The target is an autophagy-related protein from the ciliate Euplotes crassus, and the sequence shown may be one domain of it. The binding site combines helical residues, short stretches of strand and neighbouring loops, with both hydrophobic and charged side chains on offer.

Target sequence: MHSYKNQNPSFEKRRKDCAKVLEKFPDKVPVVCEIKEDSDLPSMEKNMFLLPTAMTAAEFNYIIRKRMKLDETKCLYIFVKSKYLLKADSVMAEVYALRKDLDGYLYVTIAEESTTGSQIC

The binder is a nanobody of 116 residues, which starts as: EVQLVESGGGQVETGGSLRLSCQASGSTNSIRFMAWFRQRPGKEREFVATIAWSEGTTTYGSSVKGRFTISRDNAKSTVYLQMNSLKPEDTAVYYCYAGSAPSDSWGQGTQVTVSS

The two are predicted to dock like this:
Amino acid sequence: MHSYKNQNPSFEKRRKDCAKVLEKFPDKVPVVCEIKEDSDLPSMEKNMFLLPTAMTAAEFNYIIRKRMKLDETKCLYIFVKSKYLLKADSVMAEVYALRKDLDGYLYVTIAEESTTGSQIC
Amino acid sequence: EVQLVESGGGQVETGGSLRLSCQASGSTNSIRFMAWFRQRPGKEREFVATIAWSEGTTTYGSSVKGRFTISRDNAKSTVYLQMNSLKPEDTAVYYCYAGSAPSDSWGQGTQVTVSS
Repeated sequence: MHSYKNQNPSFEKRRKDCAKVLEKFPDKVPVVCEIKEDSDLPSMEKNMFLLPTAMTAAEFNYIIRKRMKLDETKCLYIFVKSKYLLKADSVMAEVYALRKDLDGYLYVTIAEESTTGSQIC
Repeated sequence: EVQLVESGGGQVETGGSLRLSCQASGSTNSIRFMAWFRQRPGKEREFVATIAWSEGTTTYGSSVKGRFTISRDNAKSTVYLQMNSLKPEDTAVYYCYAGSAPSDSWGQGTQVTVSS
């Protein structure tokens, strides 16, 4: 799985692209979802999401599971900055305000297992 | 660029009410959503409530749900936080946040102190 920043190395281009997305979709949070590099999770063709500001992490987890066509017995964990596990009731506007990248995108990492033992299923 | 000014903070007894206001100025047409956060003594800044600017959809943090109400007046570029049934645990500096394109903005904060 390729990092979005590796495929789009210009910070200024990423920032301008994100600004255009925000102008076109003002009630959305732009999220780049990346699979943890040592994960066995299936790849996604599209890893960019435009999420309602009011959406919870639990609801986002459900959307990811559907896009990956994951079996109901598998659990996904969503991390911000590769280390902060999102709680199920976290609100995407909250996560965006506190954790977005300088380029304007919110980057999240997903994995099948958590080092903390907390789960969003 | 958007500038935010909070008002309405102060001291109130347990069980009381306060209403916070946050007026936005500058490039207010760029506002996508607004939110309230708070920072309690010794704690990190935490989410209180958010409102989508055009749709009006609201969401609340679990600790304030049912007691606090966020609302907006788009014509005045103002967001409000009605705080009822206040508890000492609500004592914090309350910050207004605007998610704007291309950048976001934070207010300076207003102190709310709930005495027992």

Numbering runs sequentially along each chain and follows no antibody scheme. All structures and binding outcomes here come from computation, not from experiment. Each variant is built on and compared with the template, the best design so far. The changed residues always belong to the binder.

## Variant 1: positions 52 and 101

Ala52 to Val in CDR2 comes with Ala101 to Ile in CDR3. Ala52 grazes target Asp27 and Thr53, and Ala101 only just reaches target Leu22 and Glu23. The pair is predicted to improve binding, and both changes enter the template.

Val52 remains at the margin, while Ile101 packs against Leu22 and Glu23. Binder Arg32 also gains a hydrogen bond to the backbone of target Pro26, and binder Thr50 eases away from target Ala93. The longer hydrophobic side chain at 101 plausibly fills space that alanine leaves empty, though neither change is tested alone.

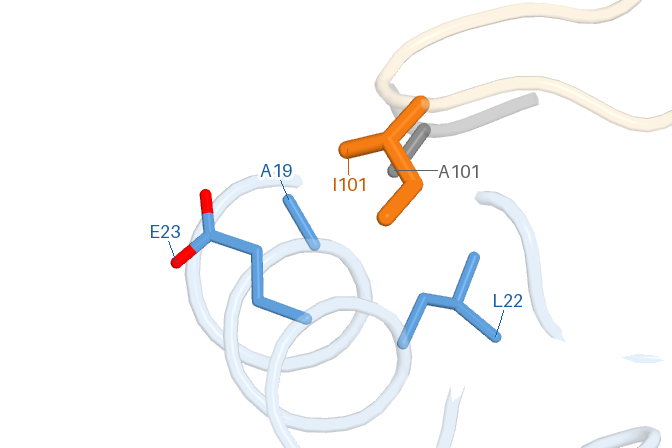
Ala101 to Ile beside target Ala19, Leu22 and Glu23, with the old side chain gray, the new one orange and target residues blue. Dashes in these pictures mark polar contacts in a single prediction; the text counts only contacts that most of the models share.

## Variant 2: positions 32, 33, 50 and 104

The changes are Arg32 to Lys, Phe33 to Tyr, Thr50 to Asp and Asp104 to Gln. In CDR1, Arg32 rests on target Leu22 and Pro26 and hydrogen bonds to the backbone of Pro26 and Lys28, while Phe33 lies against target Thr53 and Ala93. Thr50 skims Ala93, and Asp104 in CDR3 forms a salt bridge with target Lys100.

The result is a large predicted loss, with no reliable placement of the binder. Giving up the salt bridge and putting a charge near Ala93 may both contribute.

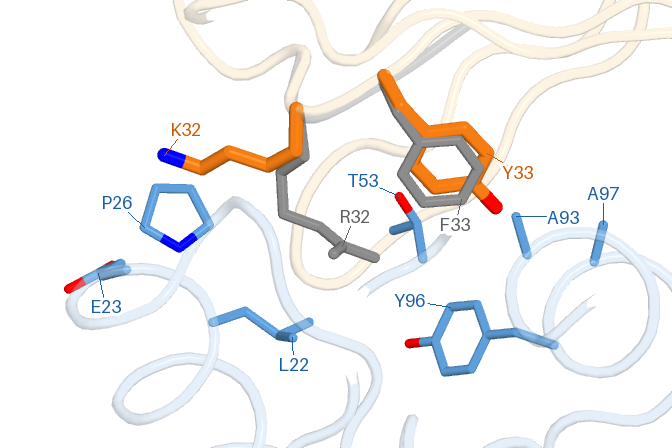
Arg32 to Lys and Phe33 to Tyr, laid onto the template's pose, near target Leu22, Pro26, Thr53 and Ala93.

## Variant 3: positions 32 and 50

Arg32 to Glu alters the residue bonded to the target's backbone, and Thr50 to Ser trims a slight contact with target Ala93. Predicted binding is sharply reduced, and the binder's position becomes uncertain. Glutamate cannot donate hydrogen bonds as arginine does, and it may be repelled by target Asp27.

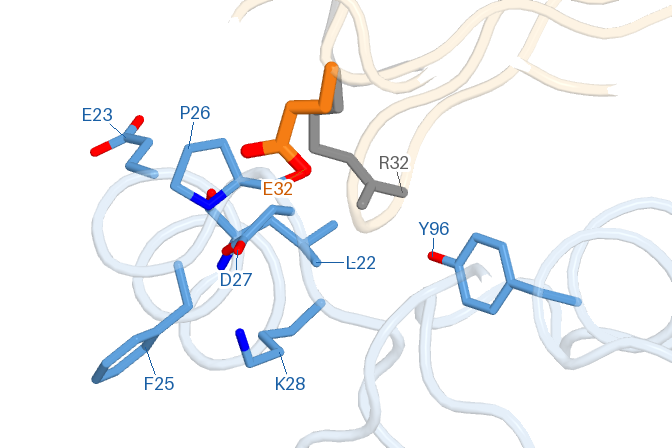
Arg32 to Glu, laid onto the template's pose, near target Leu22, Pro26, Asp27 and Lys28.

## Variant 4: positions 32, 33, 55 and 97

This variant combines Arg32 to Phe, Phe33 to Asp, Glu55 to Arg and Tyr97 to Val. Besides the CDR1 contacts already described, Glu55 in CDR2 sits near the like charge of target Asp27, and Tyr97 in CDR3 leans on target Ala97. The set is predicted to impair binding severely.

The binder shifts to another pose. Phe32 meets target Pro9, Asp33 hydrogen bonds to target Ser10 and the backbone of Phe11 and Glu12, Val97 meets Phe11, and Arg55 finds no lasting partner. Removing the aromatic rings at 33 and 97 probably weakens the original fit.

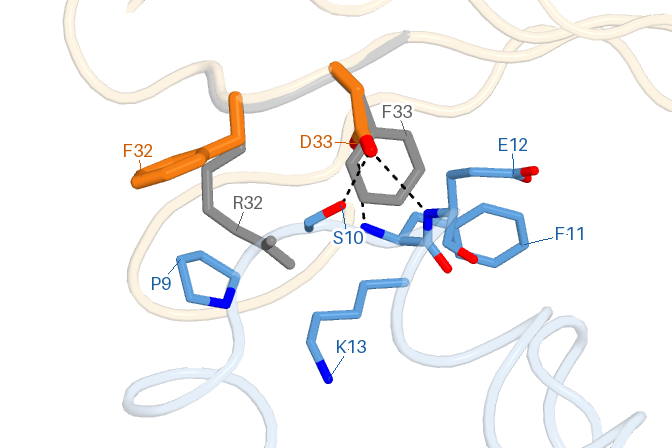
Phe33 to Asp and Arg32 to Phe, with the old binder laid onto the new pose, near target Pro9, Ser10, Phe11 and Glu12.

## Variant 5: positions 33 and 59

Phe33 to Thr removes the ring on target Thr53 and Ala93, and Thr59 to Trp enlarges a CDR2 residue touching target Val91. A steep predicted loss follows, and no dependable pose emerges. Threonine may underfill one spot while tryptophan crowds the other.

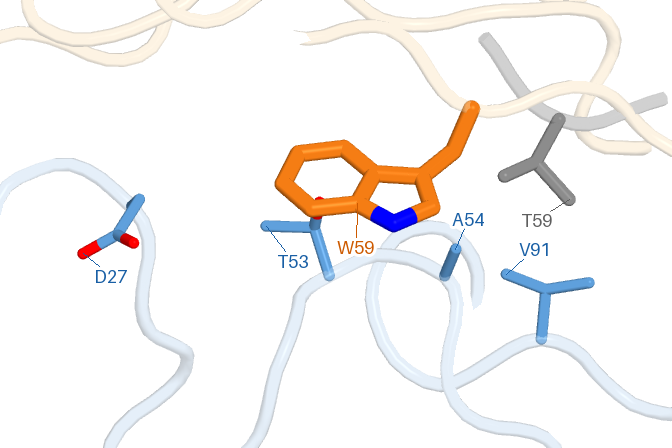
Thr59 to Trp near target Thr53, Ala54 and Val91.

## Variant 6: positions 32, 33, 97 and 102

Arg32 to Tyr and Phe33 to Tyr join Tyr97 to Gly and Pro102 to Lys. The first three positions contact the target around Pro26, Ala93 and Ala97 respectively, while Pro102 in CDR3 brushes target Arg15. Together they are predicted to diminish binding greatly, leaving the complex poorly defined. Glycine offers no side chain to cover Ala97, which is one possible cause among several.

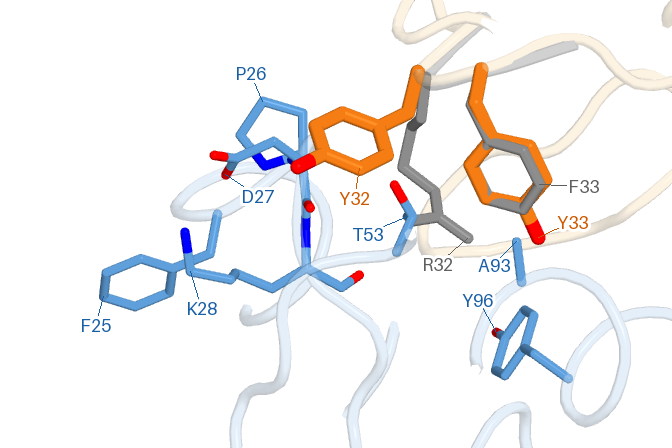
Phe33 to Tyr and Arg32 to Tyr, laid onto the template's pose, near target Pro26, Lys28, Thr53 and Ala93.

## Variant 7: positions 32 and 101

Arg32 to Asn shortens the side chain on target Leu22 and Pro26, and Ile101 to Thr changes the one on Leu22 and Glu23. Predicted binding is much reduced. Asn32 keeps only Pro26, and Thr101 rests on target Ala19 instead. Both positions let go of Leu22, which likely outweighs the renewed packing of binder Thr50 on target Ala93.

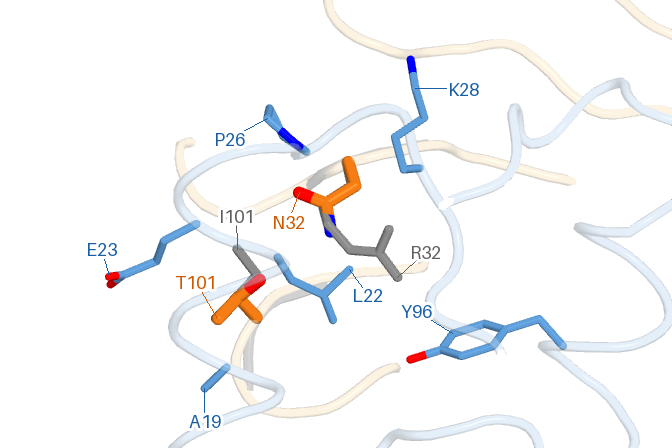
Arg32 to Asn and Ile101 to Thr near target Ala19, Leu22, Glu23 and Pro26.

## Variant 8: positions 32 and 97

Arg32 to Asn, at the contact with target Leu22, Pro26 and Lys28, is now paired with Tyr97 to Phe, over target Ala97. This brings a large predicted loss. Asn32 touches Pro26 and bonds to its backbone, but misses Leu22 and Lys28. Phe97 still covers Ala97, though binder Trp106 no longer does. The shorter reach at 32 may be costly on this template, but the missing hydroxyl could matter too.

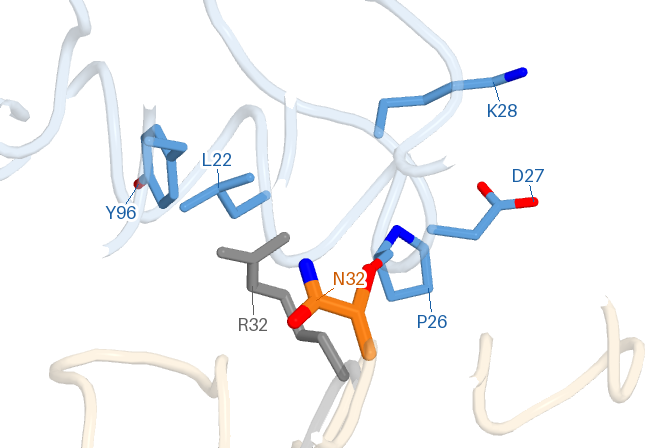
Arg32 to Asn near target Leu22, Pro26 and Lys28.

## Variant 9: positions 33 and 101

Phe33 to Leu acts at target Thr53 and Ala93, and Ile101 to Glu at target Leu22 and Glu23. The two are predicted to impair binding heavily, and the binder has no trustworthy pose. An acid beside Glu23 is a likely liability, and leucine offers less surface than the ring.

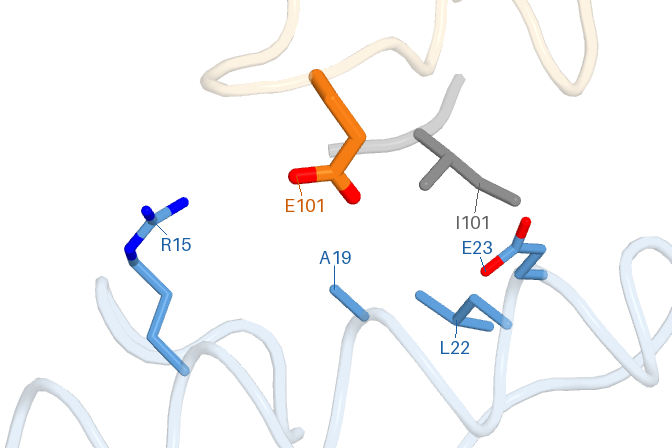
Ile101 to Glu near target Arg15, Ala19, Leu22 and Glu23.

## Variant 10: positions 32 and 55

Arg32 to Asn accompanies Glu55 to Lys. The arginine bonds to the backbone of target Pro26 and Lys28, and the glutamate faces target Asp27. Predicted binding is markedly reduced.

Lys55 does form a salt bridge with Asp27, but Asn32 merely rests on Pro26, and binder Trp106 leaves target Ala97. A well-matched charge apparently cannot make up for these losses.

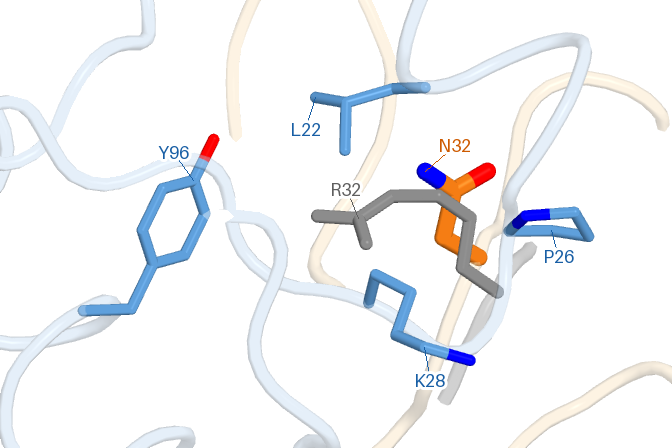
Arg32 to Asn near target Leu22, Pro26, Lys28 and Tyr96.

## Variant 11: positions 99 and 102

Both Gly99 to Leu and Pro102 to Arg lie in CDR3. Gly99 has no lasting contact, and Pro102 just reaches target Arg15. The outcome is a predicted gain, and both are carried forward.

Leu99 packs on target Tyr96, while Arg102 only skims target Arg15 and Ala19. Binder Thr50 and Val52 settle against target Ala93 and Asp27 respectively, although Arg32 loses its backbone hydrogen bonds and Thr59 leaves target Val91. Covering the tyrosine ring with a hydrophobic side chain seems the likeliest benefit, but it is not isolated.

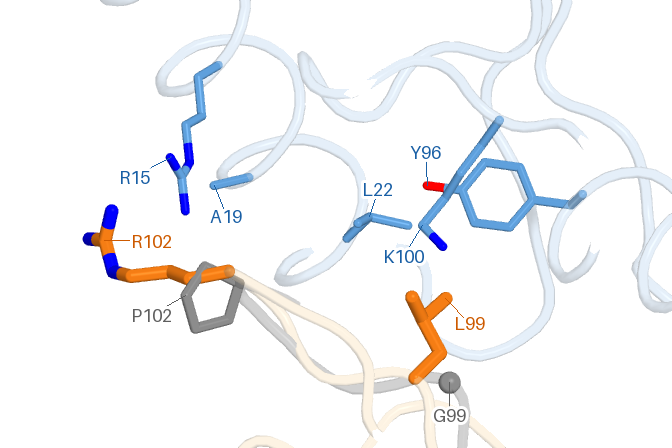
Gly99 to Leu and Pro102 to Arg near target Arg15, Ala19 and Tyr96.

## Variant 12: positions 55 and 59

Glu55 to Asn removes the acid lying against target Asp27, and Thr59 to Tyr enlarges a residue now on target Ala54. These are predicted to diminish binding substantially. Asn55 has no stable partner, and Tyr59 meets target Val91. Relieving a repulsion should help, so lost packing or the bulk at 59 may be responsible, though the contacts do not settle it.

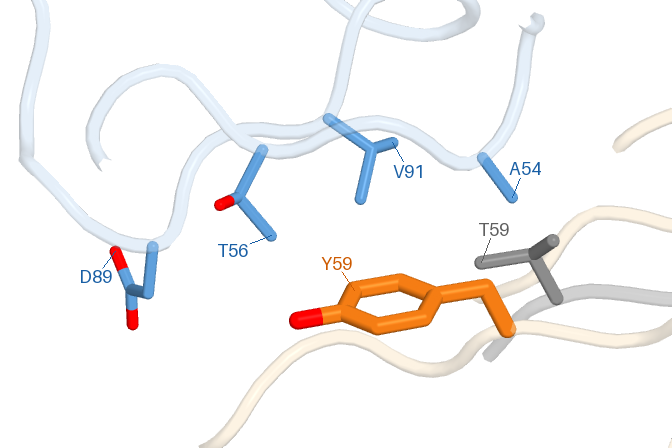
Thr59 to Tyr near target Ala54, Thr56, Asp89 and Val91.

## Variant 13: positions 33 and 50

Phe33 to Asp and Thr50 to Asp change residues that both sit on target Ala93, with Phe33 also on Thr53. A major predicted loss results. The binder adopts a different pose, with both aspartates against target Leu102. Burying these charges over a small hydrophobic residue is probably too costly.

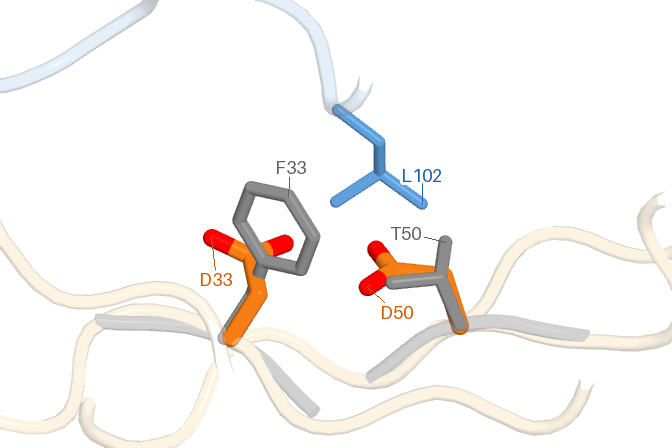
Phe33 to Asp and Thr50 to Asp, with the old binder laid onto the new pose, near target Leu102.

## Variant 14: positions 32 and 54

The changes are Arg32 to Thr, on target Leu22 and Pro26, and Ser54 to Ala, a CDR2 residue at the fringe of Pro26. Predicted binding is strongly reduced. Thr32 retains only Pro26, and Ala54 makes no steady contact. Losing Leu22 may explain the drop, even though binder Glu44 gains a salt bridge with target Arg99 and binder Thr59 returns to target Val91.

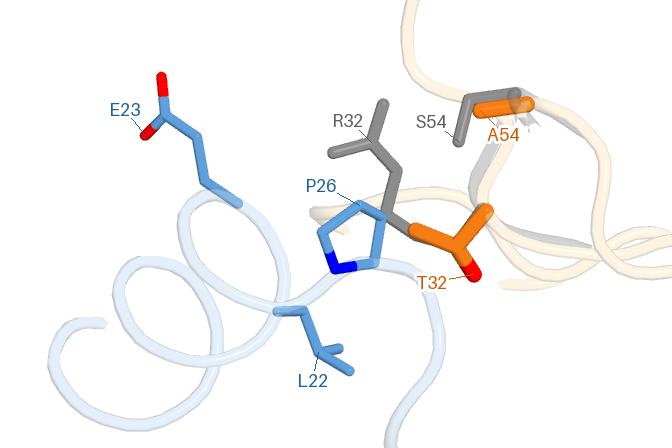
Arg32 to Thr and Ser54 to Ala near target Leu22, Glu23 and Pro26.

## Variant 15: positions 32, 33, 54 and 55

Arg32 to Asn, Phe33 to Trp, Ser54 to Asn and Glu55 to Lys arrive together. On the target, Arg32 touches Leu22 and Pro26, Phe33 touches Thr53 and Ala93, Ser54 grazes Pro26, and Glu55 abuts Asp27. The combination is predicted to boost binding and becomes the template.

Trp33 keeps the old contacts and extends to target Val29 and Tyr96. Asn32 rests on Pro26 and hydrogen bonds to the backbone of Leu22, Lys55 pairs with Asp27, and Asn54 has no regular partner. Binder Phe47 adds a backbone hydrogen bond to target Glu94, and Thr59 regains target Val91 as Thr50 leaves Ala93.

Asn32 and Lys55 also appear in variant 10, with the opposite outcome, so context matters. The larger ring at 33 may complement the shorter side chain at 32, but Asn54 and the newer CDR3 could also contribute.

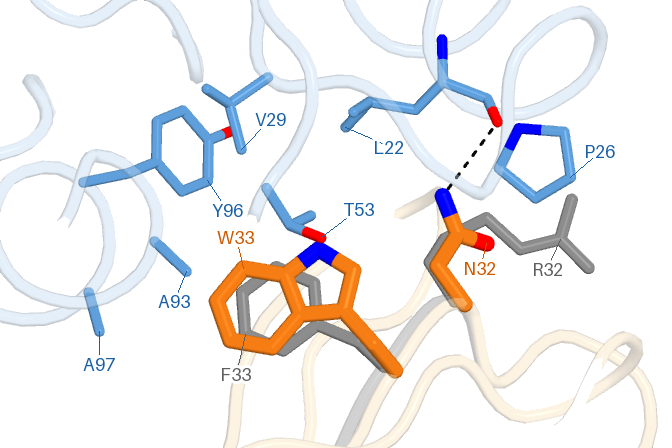
Phe33 to Trp and Arg32 to Asn near target Leu22, Pro26, Val29, Thr53, Ala93 and Tyr96.

## Variant 16: positions 32, 99, 101 and 104

Asn32 to His joins Leu99 to Pro, Ile101 to Leu and Asp104 to Asn. The old residues respectively bond to the backbone of target Leu22, cover Tyr96, pack on Leu22 and Glu23, and pair with Lys100. The predicted loss is large.

His32 keeps only Pro26, Pro99 hardly reaches Tyr96, and Asn104 loses the salt bridge. Leu101 lies on target Ala19 and Leu22, with its backbone bonded to Arg15. The contacts of binder Trp33, Phe47 and Val52 also thin out, suggesting a general loosening.

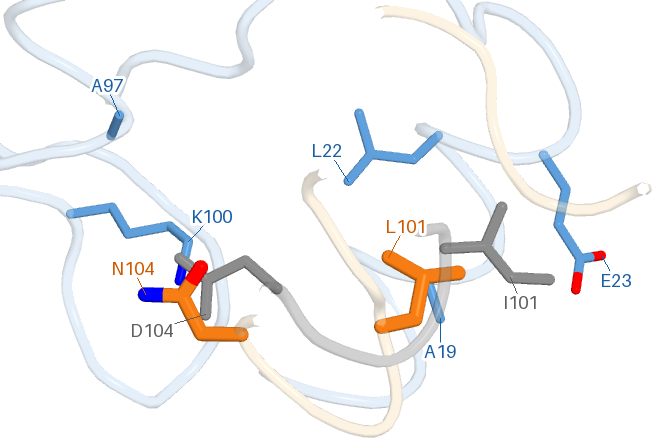
Ile101 to Leu and Asp104 to Asn near target Ala19, Leu22, Glu23 and Lys100.

## Variant 17: positions 30 and 103

Ser30 to Thr in CDR1 and Ser103 to Gly in CDR3 alter residues with no steady target contact. Predicted binding is essentially unchanged, and the template stays. Neither new residue engages the target, which probably explains the tolerance.

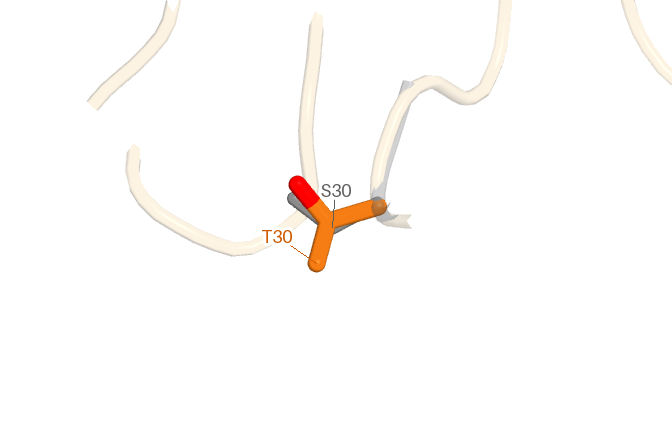
Ser30 to Thr, with no target residue close enough to be drawn.

## Variant 18: positions 32, 52, 97 and 99

The changes are Asn32 to Ser, Val52 to Leu, Tyr97 to Lys and Leu99 to Thr. Asn32 contacts target Leu22 and Pro26, and the others rest on target Asp27, Ala97 and Tyr96 respectively. They are predicted to impair binding badly, and the binder cannot be placed with confidence. More polar side chains at 97 and 99 probably suit that helical surface poorly.

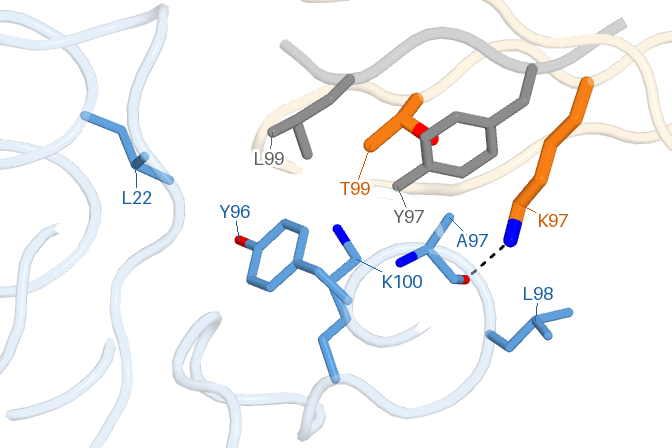
Tyr97 to Lys and Leu99 to Thr near target Tyr96, Ala97, Leu98 and Lys100.

## What the target favors

The best design is variant 15, which also carries the changes from variants 1 and 11. Its predicted binding is far better than that of the starting nanobody, and its interface is modelled with confidence.

Final sequence: EVQLVESGGGQVETGGSLRLSCQASGSTNSINWMAWFRQRPGKEREFVATIVWNKGTTTYGSSVKGRFTISRDNAKSTVYLQMNSLKPEDTAVYYCYALSIRSDSWGQGTQVTVSS

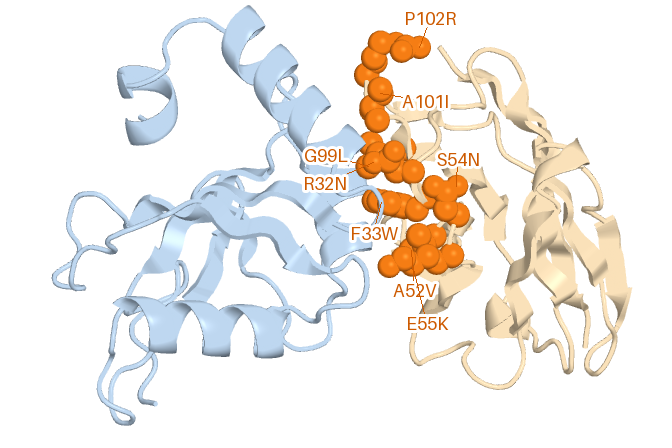
The whole final complex, with the target pale blue, the binder pale orange and side chains that differ from the start as orange spheres.

The predictions favor hydrophobic cover across the target's helices. Binder position 33 suits a large aromatic, with tryptophan spanning target Val29, Thr53, Ala93 and Tyr96. Leu99 covers target Tyr96, and Ile101 covers target Leu22 and Glu23. Binder Tyr97 and the framework rings Phe37, Phe47 and Trp106 complete the layer over target Val91, Glu94, Ala97 and Leu98.

Around this core, the favored design matches charges: binder Lys55 with target Asp27, binder Asp104 with target Lys100, and binder Glu44 with target Arg99. Position 32 appears to need contact with both target Leu22 and Pro26, supplied by arginine or, in the right surroundings, asparagine.

The predictions argue against acids at binder positions 32, 33, 50 and 101, smaller side chains at 33, 97 and 99, bulky rings at 59, and neutralizing Asp104. Because every variant contains several changes, these preferences remain inferences from combinations.